The starting design was a nanobody of 122 residues, modelled against a bacterial cupin type-2 domain-containing protein on a surface made largely of loops.

The target sequence: MHYQHLAMFGAVALMAASALAQSSGLTRTLVGRADVSVPGREAVVARVEVAPGAYAGRHTHPGDEISYVMEGEAQLLIDGQSPRTVKAGESFVVPAGVVHDAHNSGSTATRVLGVYVVEKGKPLASPAP

The starting nanobody: QVQLQESGGGLVQAGGSLRLSCAASGTDISRNLMGWYRQAPGKEREFVATINPDGRTAYADSVKGRFTISRDNAKNTVYLQMNSLKPEDTAVYYCAVWAPPPDDPFTTEKYWGQGTQVTVSS

Numbering runs sequentially along each chain, without an antibody scheme. The nanobody's CDR1 lay against target S24, G25 and A54, its CDR2 followed the target loop from P52 to Y55, and its CDR3 hydrogen bonded to the backbone of target L26. Framework residue F47 rested on target P52 and S107. All structures, and all verdicts on whether binding rose, fell or held, came from computation rather than measurement.

The first design, L33N+P53M, replaced a CDR1 leucine that touched target S24, G25 and A54 and a CDR2 proline that touched S24. It came out far behind in the prediction, with no reliable placement on the target. Lost nonpolar contact or a looser CDR2 could have been responsible, but the effects were not separated.

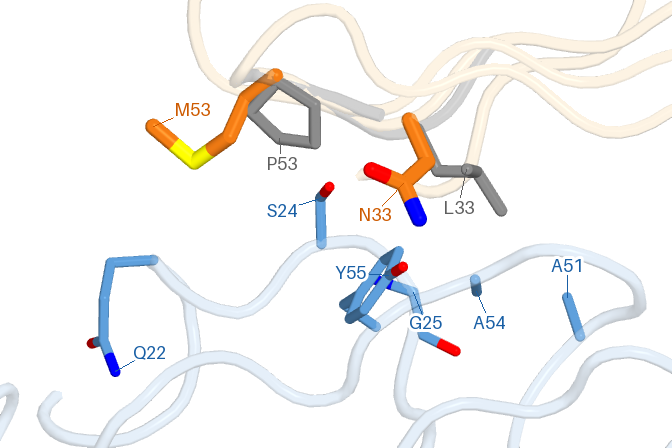
L33N+P53M laid onto the earlier pose near target S24, G25 and A54, with old side chains gray, new ones orange and target residues blue. Only one of the repeated predictions is pictured each time, with dashes for its possible hydrogen bonds; some don't hold up in repeat predictions, and the text doesn't count them.

T108S removed a methyl group from the CDR3 threonine that hydrogen bonded to the backbone of target L26. The modelled interaction got stronger. In a shifted pose, the serine paired backbone to backbone with target L26 and hydrogen bonded to S23 and the backbone of S24, while binder R31 and W98 also gained bonds to S23. The smaller side chain probably let this segment settle closer. This design became the parent sequence, the base for further replacements.

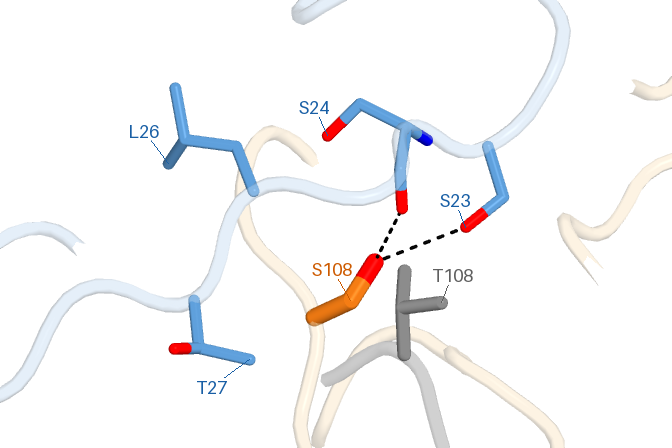
T108S with target S23, S24, L26 and T27.

Next door, T107Y replaced a threonine that only grazed target L26, T27 and R28. The design ranked higher. The tyrosine lay against target L26, R28 and A125, suggesting that its ring filled space the threonine could not reach. Although binder R31 lost a contact with target S18, T107Y joined the parent sequence.

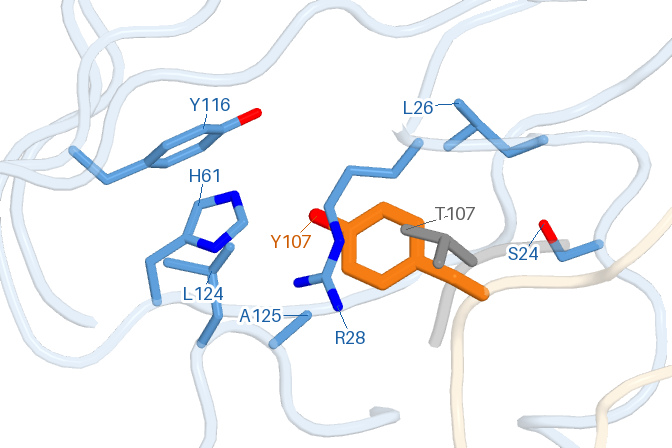
T107Y among target L26, R28, Y116 and A125.

F106G stripped the side chain from a CDR3 phenylalanine that now sat against target L26, A56, G57, H59 and A125. This was computed to be unfavorable. Glycine only skimmed the surface, and binder D104 lost its salt bridge to target R28. The ring had probably both supplied packing and steadied the loop.

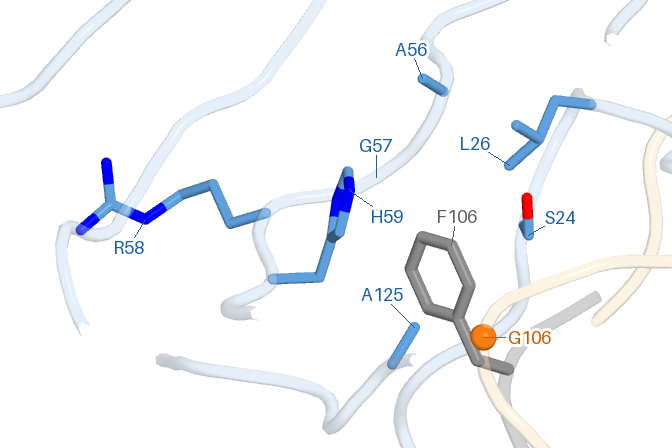
F106G beside target L26, A56, H59 and A125.

In CDR2, T50D put a charge where threonine had hydrogen bonded to the backbone of target P52. It ranked far lower. The nanobody adopted a different pose, with the aspartate touching target P39, bonding to the backbone of G40 and forming a salt bridge with K120. A carboxylate cannot donate a hydrogen bond as a hydroxyl can, which may have disfavored the original site.

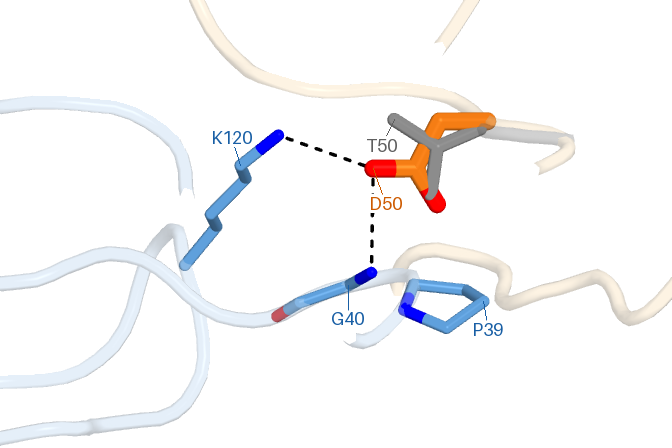
T50D near target P39, G40 and K120, with the old binder laid onto the new pose.

L33F+P105T changed the leucine lying on target G25 and A54, along with a CDR3 proline that had no lasting contact. The pair came out ahead in the prediction. The phenylalanine spread over target S24, G25, A51, G53 and A54 and bonded through its backbone to S23, while the threonine met target A21. Binder N32 also gained a bond to target S23. Such small target residues plausibly left room for a flat ring, though neither replacement was tested alone. Both entered the parent sequence.

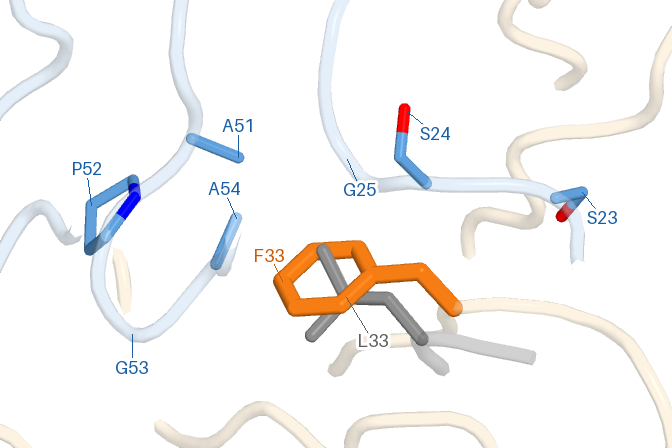
L33F with target S23, S24, G25, A51, G53 and A54.

S30T+T50V+N52S+T105D involved all the CDRs. Binder S30 had no stable partner, T50 and N52 bonded to the target backbone at P52, G53 and Y55, and T105 touched target A21. The modelled interaction got much weaker, and no dependable pose emerged. Disrupted CDR2 hydrogen bonds were one plausible cause, since valine lacks a hydroxyl and serine has a shorter reach than asparagine.

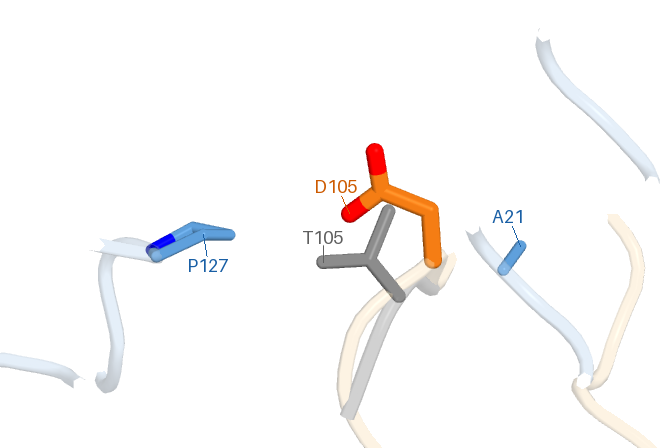
T105D with target A21 and P127.

P100D+F106M exchanged a CDR3 proline resting on target S23 and the phenylalanine against target H59 and A125. Predicted binding was essentially unchanged, and the parent sequence stayed. Methionine kept the phenylalanine's contacts, suggesting that nonpolar bulk could stand in for the ring. The aspartate hydrogen bonded to target S23, but binder F33 and W98 lost backbone bonds to it, so gains and losses may have cancelled.

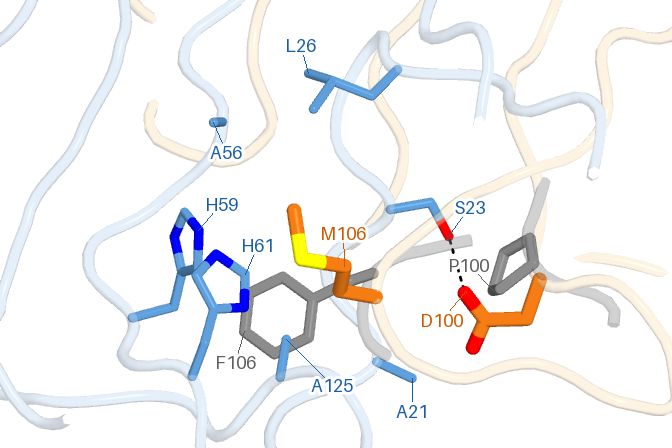
P100D+F106M near target S23, H59 and A125.

W98T+A99Q altered the beginning of CDR3, where the tryptophan covered target G25 and A51 and bonded through its backbone to S23, which the alanine merely brushed. This design was computed to be strongly unfavorable and could not be placed with confidence. Removing the large ring may have left a gap, or the glutamine may have crowded the target.

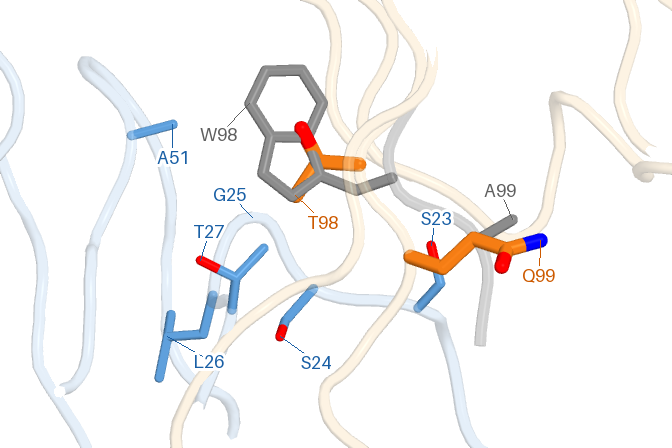
W98T+A99Q laid onto the earlier pose near target S23, G25 and A51.

In D28I+M34V+P101S+T105P, only binder T105 had a steady partner, target A21, and the other positions lay in CDR1 and CDR3 without one. The design ranked higher and became the parent sequence. The restored proline just brushed target Q22, the other new residues still made no lasting contact, and binder D104 gained packing against target R28. These contacts explained little, and an effect on loop shape was only a possibility.

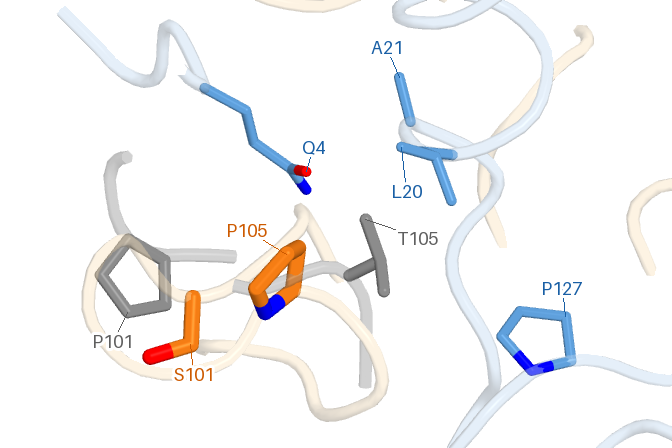
P101S+T105P with target Q4, L20, A21 and P127.

A99P put a proline in place of the CDR3 alanine at the edge of target S23. It came out behind in the prediction. The proline touched S23 just as lightly, but binder Y107 lost contact with target L26, and D104 its packing on target R28. New contacts from binder R31 and P100 apparently did not compensate. A constrained backbone may have displaced the rest of the loop.

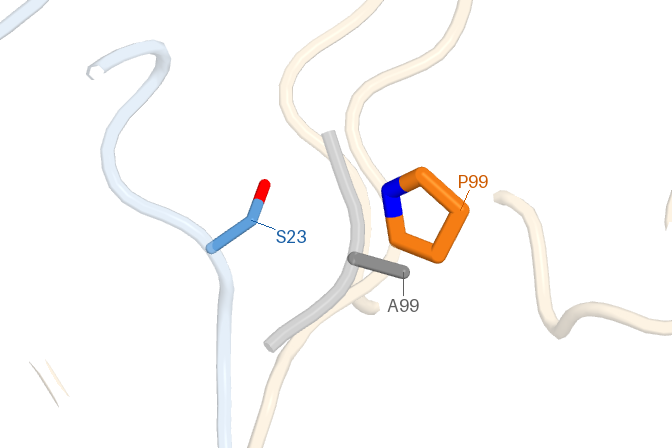
A99P beside target S23.

F33P+P100N+P102S+D104E replaced the ring spanning target G25 and A54, the proline on target A21 and S23, a proline without a regular partner, and the aspartate paired with target R28. Binding was predicted to be far weaker, with no convincing pose. Proline at 33 would remove both the aromatic surface and a backbone hydrogen bond donor, though any of the other replacements could have contributed.

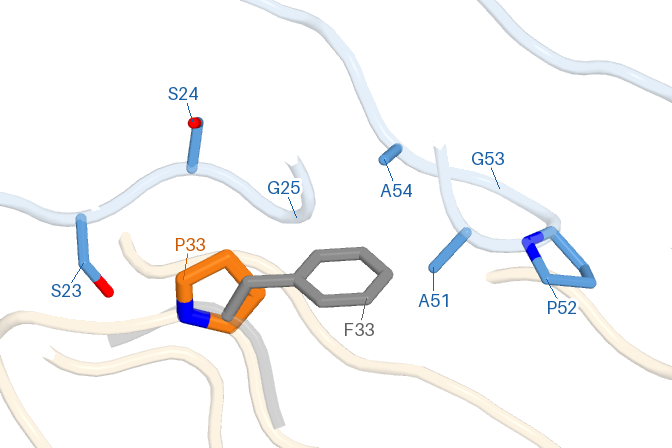
F33P laid onto the earlier pose near target S23, G25, A51 and A54.

N52Y+W98Y+P100V+Y107R changed the asparagine bonded to target G53 and Y55, the tryptophan on G25 and A51, the proline on A21 and S23, and the tyrosine on L26, R28 and V48. It ranked far lower, and its placement was uncertain. Several anchors were disturbed together, and the new arginine may also have been repelled by target R28.

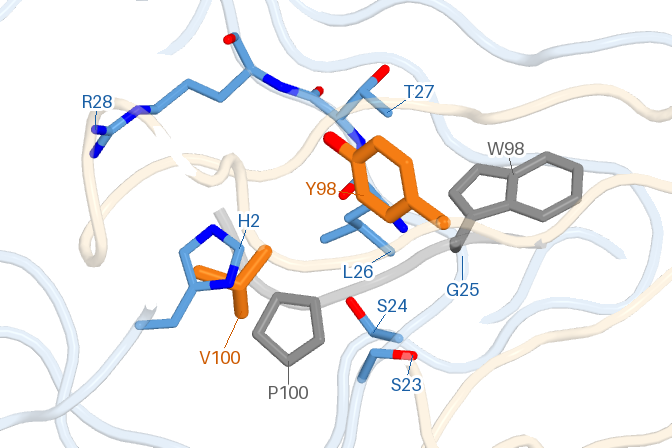
W98Y+P100V laid onto the earlier pose near target S23, G25, L26 and R28.

R31I+Y107S replaced that same tyrosine and a CDR1 arginine that touched target Q22 and paired with the backbone of S23. The modelled interaction got weaker. The pose shifted, yet isoleucine preserved the arginine's contacts. The serine touched target R28 and bonded to its backbone but missed L26 and V48, and binder D104 stopped packing on R28. Losing the tyrosine's bulk seemed the likelier cause, although it was not isolated.

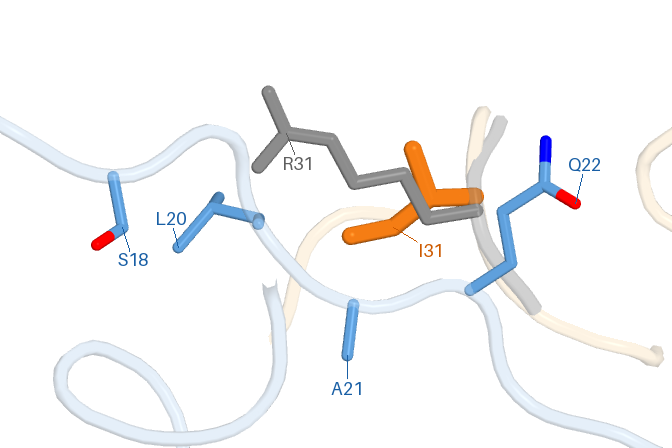
R31I with target S18, L20, A21 and Q22.

R31L+N52I+R56L+P105L introduced aliphatic side chains where binder R31 met target Q22 and S23, N52 bonded to target G53 and Y55, R56 leaned on Y55, and P105 grazed Q22. The combination was computed to be highly unfavorable, leaving no trustworthy pose. Loss of the asparagine's hydrogen bonds was one candidate explanation.

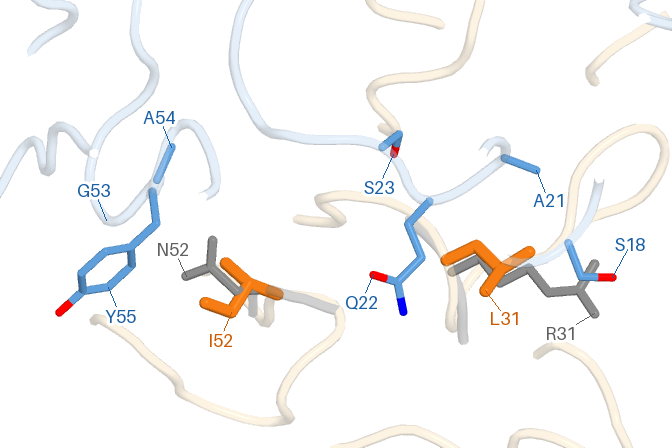
R31L+N52I laid onto the earlier pose near target Q22, S23, G53 and Y55.

N52I alone exchanged the amide that bonded to the backbone of target G53 and Y55 for a branched hydrocarbon. It came out far behind in the prediction. Isoleucine scarcely reached those residues, and binder D104 lost its packing on target R28. This replacement was therefore enough for a large loss, probably because the exposed target backbone needed a polar partner.

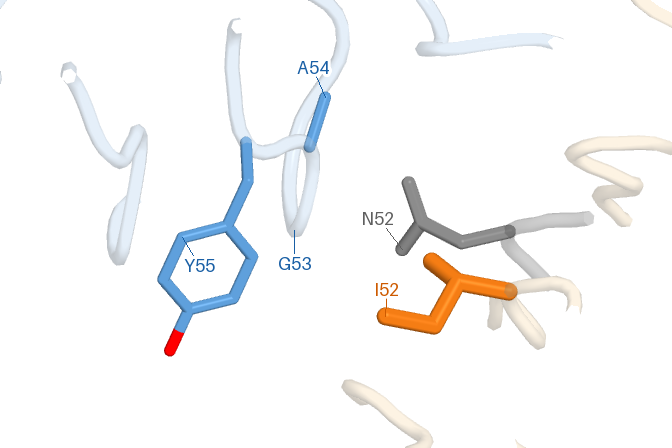
N52I beside target G53, A54 and Y55.

The best design overall carried D28I+L33F+M34V+P101S+T107Y+T108S, with position 105 back at its original proline. It ranked far higher than the start, and its interface was predicted with confidence.

Its sequence: QVQLQESGGGLVQAGGSLRLSCAASGTIISRNFVGWYRQAPGKEREFVATINPDGRTAYADSVKGRFTISRDNAKNTVYLQMNSLKPEDTAVYYCAVWAPSPDDPFYSEKYWGQGTQVTVSS

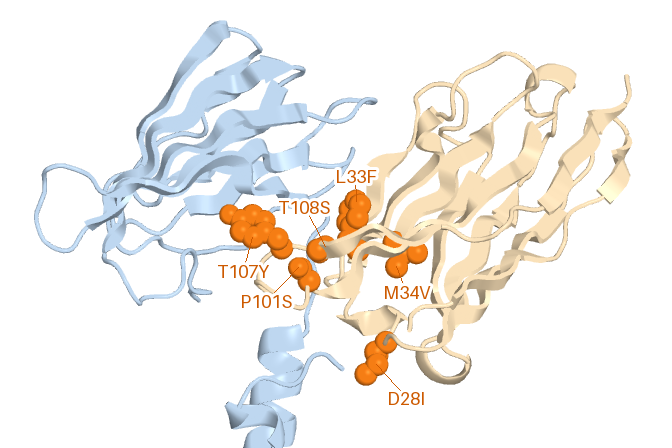
The whole final complex, with the target pale blue, the binder pale orange and side chains that differ from the start as orange spheres.

What the predictions favored against this target was hydrogen bonding to exposed backbone, surrounded by large packing side chains. In CDR2, that meant threonine at 50 and asparagine at 52 facing the target loop from P52 to Y55. A small serine at binder 108 suited the target stretch from S23 to L26, which CDR1 also held.

Around those bonds, the favored design placed aromatic F33 and W98 over the target's glycines and alanines, and Y107 against target L26, R28 and V48. It kept a bulky nonpolar residue at 106 against target H59 and A125, where methionine also appeared tolerable, and acidic D104 beside target R28.

The predictions argued against aspartate at binder 50, isoleucine at 52, proline at 99 and glycine at 106. Less directly, because those replacements came in combination, they also disfavored giving up the large rings at 33, 98 and 107.